The target is the flagellar protein FliS from Planctomycetota.

Target sequence: MSQLGIYRKQSLSGGWTRIEMLVQIYDRAIASLDICCDALANGDNSLFSRHLIISQKAIVALHAGLKPEEDEVAYNVARLLHFVVVSIGEGRFADASRILKQLRSGFAAIIEEANQLEREGKIPAMASHDSYQSTA

Starting nanobody, numbered sequentially along the chain: QVQLQESGGGLVQPGGSLRLSCIASGRTSNTDLMGWFRQVPGKERTFVSGILLEDDNTYYVNSVKGRFTISRDRAKNTVYLQMNSLKPEDTAVYYCAAFEEDDELDYWGQGTQVTVSS

Every structure and binding outcome described here is computed rather than measured.

Round one makes Leu52Ile in the binder's CDR2. The starting design, our first reference, has no reliable pose, so Leu52 has no known contacts. The variant's predicted binding is weaker than the reference's. It is no more convincingly placed, leaving no contacts to explain why.

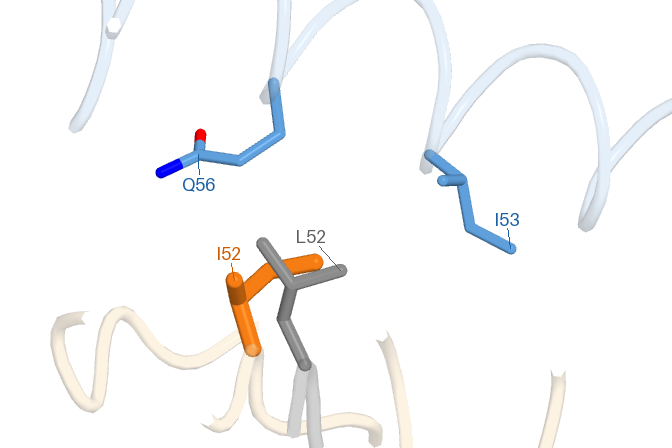
Leu52Ile near target Ile53 and Gln56, with the old side chain gray, the new one orange and target residues blue. The close-ups each come from a single predicted structure, whose polar contacts are dashed; the text follows the consensus of the predictions, so the two can differ.

Round two tries Leu33Phe in CDR1, where the leucine likewise has no established partner. With this change, the binder is expected to bind worse. The pose remains uncertain, and the starting design stays the reference.

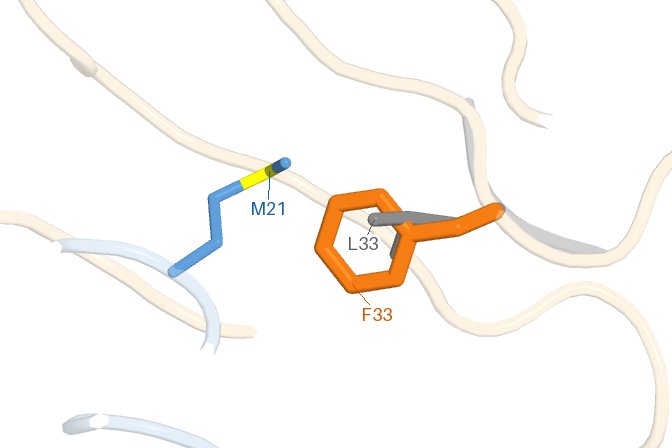
Leu33Phe with target Met21, the old binder laid onto the new pose.

Round three combines Leu52Ile+Glu104Lys, the latter in CDR3, again without known contacts for either old residue. According to the prediction, the pair makes the binder better at holding FliS, and it becomes the reference. A pose emerges in which Ile52 rests against target Ile53 and Gln56, while Lys104 grazes target Arg50. Since Leu52Ile alone fared worse, Glu104Lys appears to matter, by itself or in combination, though its faint contact does not explain how.

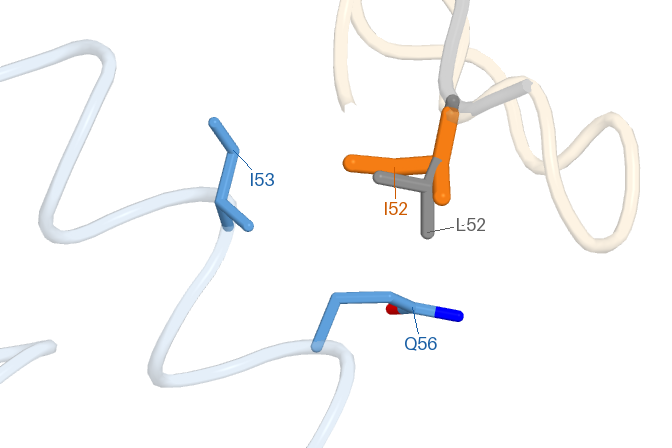
Leu52Ile with target Ile53 and Gln56.

Round four makes Asp106Glu in CDR3, where the aspartate hydrogen-bonds to target Ser46 and forms a salt bridge with Arg50. The computed verdict is a large setback. The model can no longer place the binder reliably. Glutamate keeps the charge but adds a carbon, so the carboxylate's exact reach probably matters.

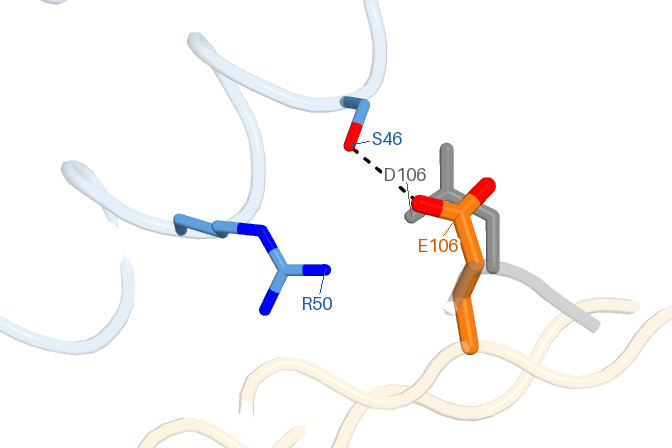
Asp106Glu with target Ser46 and Arg50.

Round five tests Asn30Asp+Tyr59Met. Asn30 in CDR1 has no lasting contact, while Tyr59 in CDR2 lies against target Leu52, Ile88 and Gly89 and hydrogen-bonds to Gln56. Modelled binding is stronger than the reference's, and both changes are kept.

Asp30 makes no steady contact either. Met59 retains the packing without the hydrogen bond, and target Gln56 also loses a hydrogen bond from binder Asp55 and contact with binder Asn57. Flexible methionine may suit this largely nonpolar patch, but neither change can be credited separately.

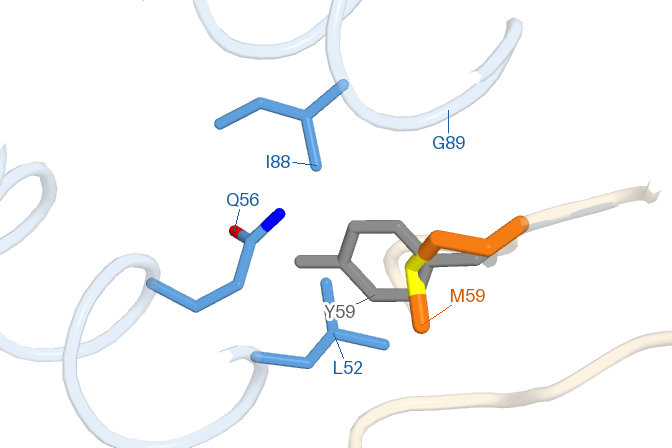
Tyr59Met with target Leu52, Gln56, Ile88 and Gly89.

Round six pairs Lys104Pro+Leu105Ser in CDR3. Lys104 only brushes target Arg50, and Leu105 has no steady partner. With both changes, the binder is predicted to bind far worse. No dependable pose remains. Proline's rigid backbone or the loss of leucine's bulk could reshape the loop.

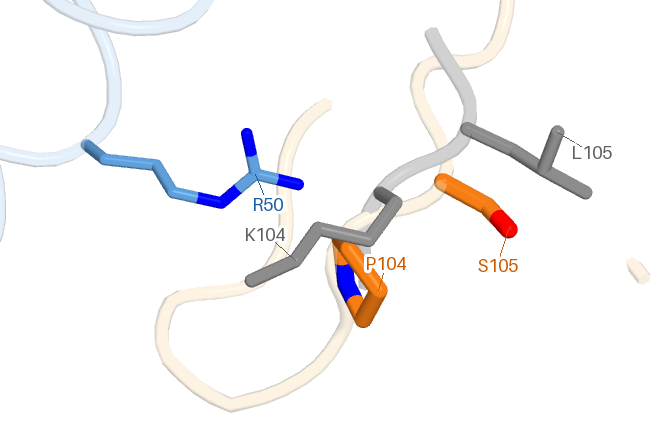
Lys104Pro+Leu105Ser with target Arg50.

Round seven makes Met34Ile at a CDR1 position with no persistent target contact. The prediction has the binder holding FliS better, so this variant becomes the reference. Ile34 also stays off the interface, and contacts cannot explain the gain. This position usually faces a nanobody's core, where a branched side chain might steady the loop.

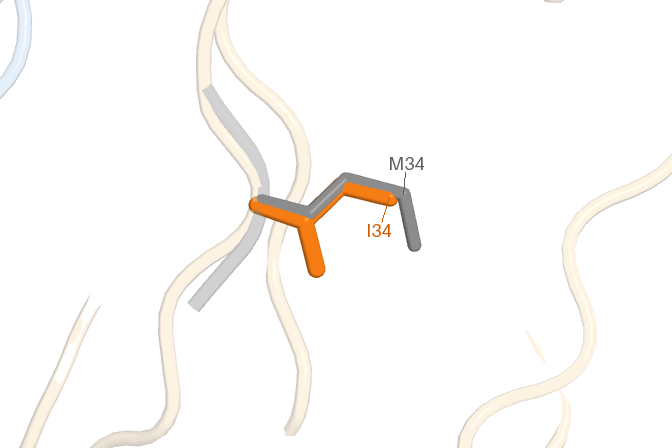
Met34Ile, with no target residue close enough to be drawn.

Round eight tries Lys104Arg+Asp106Tyr. Lys104 skims target Arg50, while Asp106 packs against and hydrogen-bonds to Ser46 and pairs with Arg50. The modelled result is a major setback. The pose becomes uncertain. Replacing a small carboxylate with a bulky neutral ring is a plausible cause, although the arginine may contribute.

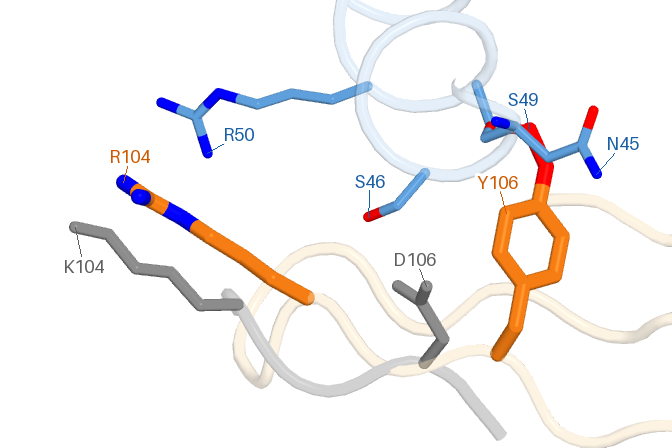
Lys104Arg+Asp106Tyr with target Asn45, Ser46, Ser49 and Arg50.

Round nine makes Lys104Leu alone, again replacing the lysine at the edge of target Arg50. Predicted binding is far weaker than the reference's. The binder has no trustworthy placement. So light a contact cannot account for this, and lysine may instead help organize the otherwise acidic CDR3.

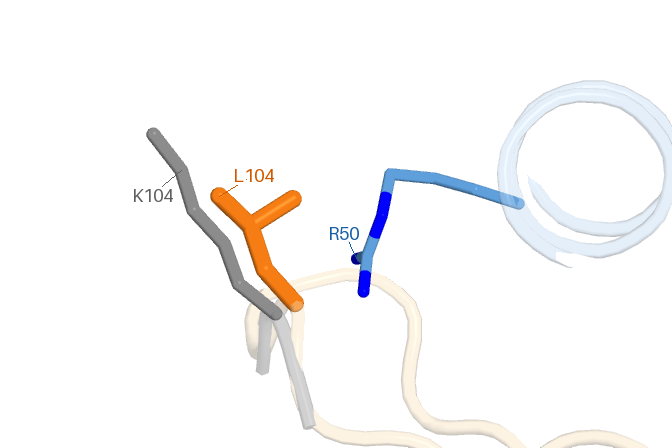
Lys104Leu with target Arg50.

Round ten tests Asp55Leu in CDR2, where the aspartate makes only glancing contact with target Gln56 and Val60. With this change, the binder is expected to bind better, and it becomes the reference. Leu55 packs against both residues, although binder Leu33 loses contact with target Ser49. Leucine probably covers the nonpolar valine more favorably than a charged group can.

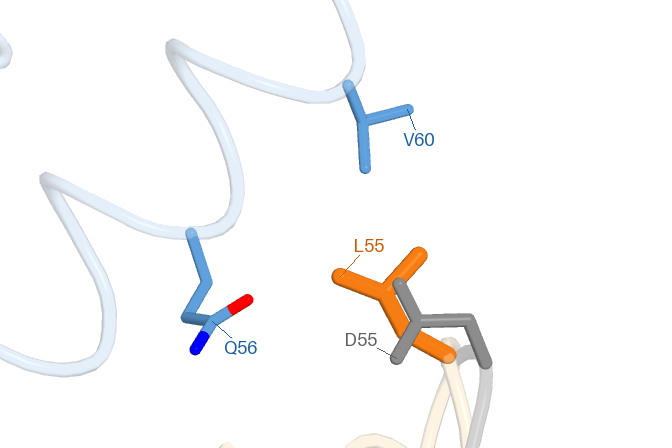
Asp55Leu with target Gln56 and Val60.

Round eleven combines Leu55Gln+Asp106Thr. Leu55 sits against target Gln56 and Val60, and Asp106 hydrogen-bonds to Ser46. According to the prediction, the pair makes the binder worse at holding FliS. Gln55 keeps only Val60, Thr106 just brushes Ser46, and binder Asn57 no longer packs against target Gln56. Either the thinner packing or the missing hydrogen bond could be responsible.

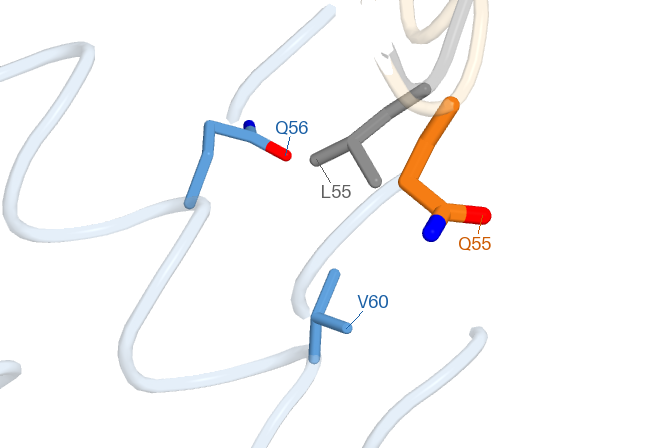
Leu55Gln with target Gln56 and Val60.

Round twelve makes Phe99Ser in CDR3, where the ring lies against target Ser46 and Ser49. The computed outcome is a severe setback. No credible pose is found. Serine is probably too small to fill the space the ring occupies over these short side chains.

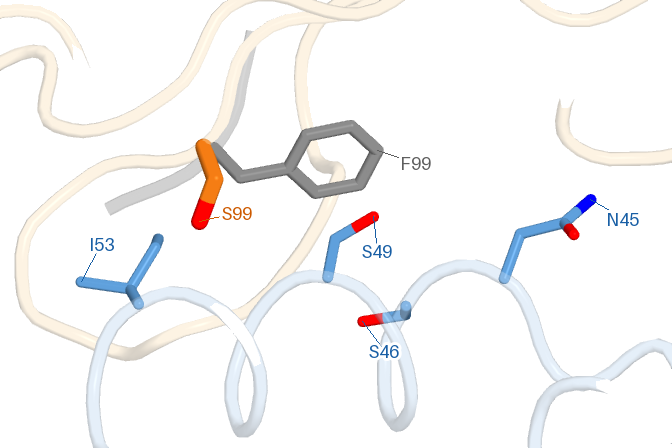
Phe99Ser with target Asn45, Ser46, Ser49 and Ile53, the variant laid onto the earlier pose.

Round thirteen tries Glu101Trp+Asp103Gln in CDR3. Glu101 forms salt bridges with target Arg28 and Lys57 and touches Ile53 and Ile54, while Asp103 both packs and pairs with Arg50. Modelled binding is much weaker than the reference's. The placement becomes unreliable. Removing two acids opposite a basic surface is the likely reason, though their shares cannot be separated.

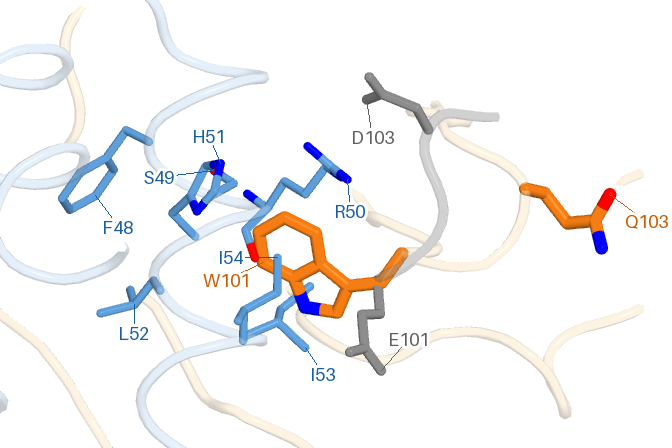
Glu101Trp+Asp103Gln with target residues Phe48 through Ile54, the variant laid onto the earlier pose.

Round fourteen pairs Ile52Arg+Asp103Met. Binder Ile52 contacts target Ile53 and Gln56, and Asp103 lies against Arg50 in a salt bridge. With these changes, the binder is predicted to bind far worse. It has no settled pose. Arginine brings a long, charged side chain to a packing site, and methionine cannot form the salt bridge, so either may hurt.

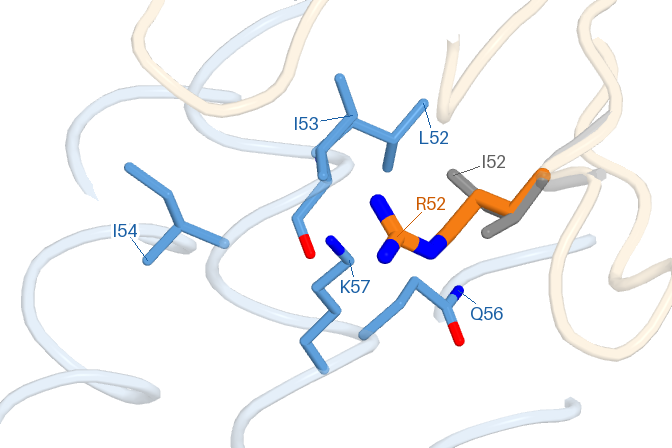
Ile52Arg with target Leu52, Ile53, Ile54, Gln56 and Lys57, the variant laid onto the earlier pose.

Round fifteen makes Leu33Val in CDR1, where the leucine nestles against target Leu52 and Ile53. The prediction leaves the binder much worse at holding FliS. The pose is again uncertain. Valine may be too short for this hydrophobic patch, and since phenylalanine also fared worse in the starting design, leucine's particular shape may matter.

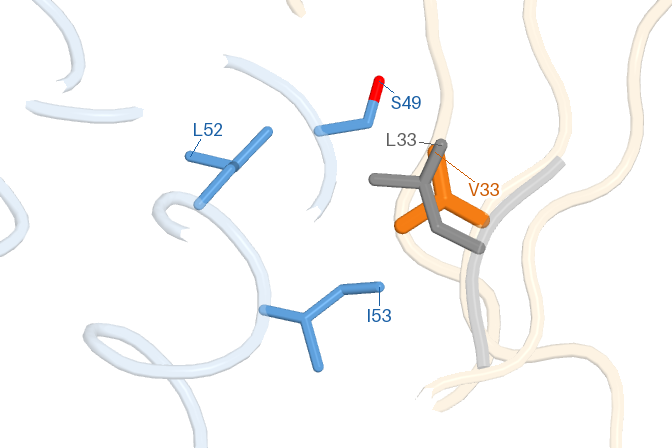
Leu33Val with target Ser49, Leu52 and Ile53.

The best design is the reference from round ten, carrying Asn30Asp+Met34Ile+Leu52Ile+Asp55Leu+Tyr59Met+Glu104Lys. It is predicted to bind far better than the start, with moderate confidence in the modelled interface.

Final sequence: QVQLQESGGGLVQPGGSLRLSCIASGRTSDTDLIGWFRQVPGKERTFVSGIILELDNTMYVNSVKGRFTISRDRAKNTVYLQMNSLKPEDTAVYYCAAFEEDDKLDYWGQGTQVTVSS

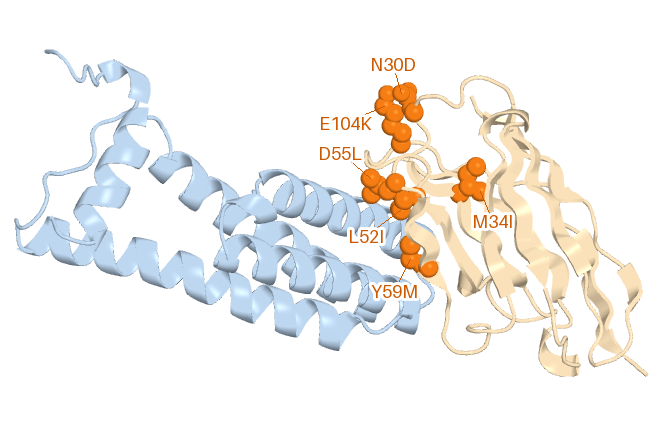
The final complex, with FliS pale blue, the binder pale orange and side chains that differ from the start as orange spheres.

Against this helical face of FliS, the predictions favor nonpolar packing flanked by acids. Binder Leu33, Ile52, Leu55 and Met59 supply medium-sized hydrophobic side chains over target Leu52, Ile53, Gln56, Val60 and Gly89, while Phe99 lays a ring over Ser46 and Ser49. Binder Glu101 meets target Arg28 and Lys57, Asp103 meets Arg50, and the short Asp106 hydrogen-bonds to Ser46.

Other contacts are modelled but untested. Binder Asp32 pairs with target Lys57, and binder Asn57 hydrogen-bonds to Gln56. From the framework, Phe47 packs against target Leu40 and Phe48, and Tyr60 makes a backbone hydrogen bond with Gly89.

The predictions also favor keeping binder Ile34 and Lys104, despite little or no target contact. They argue against shrinking Leu33 or Phe99, lengthening Asp106, placing charge at binder position 55, or removing the CDR3 acids that face the target's basic residues.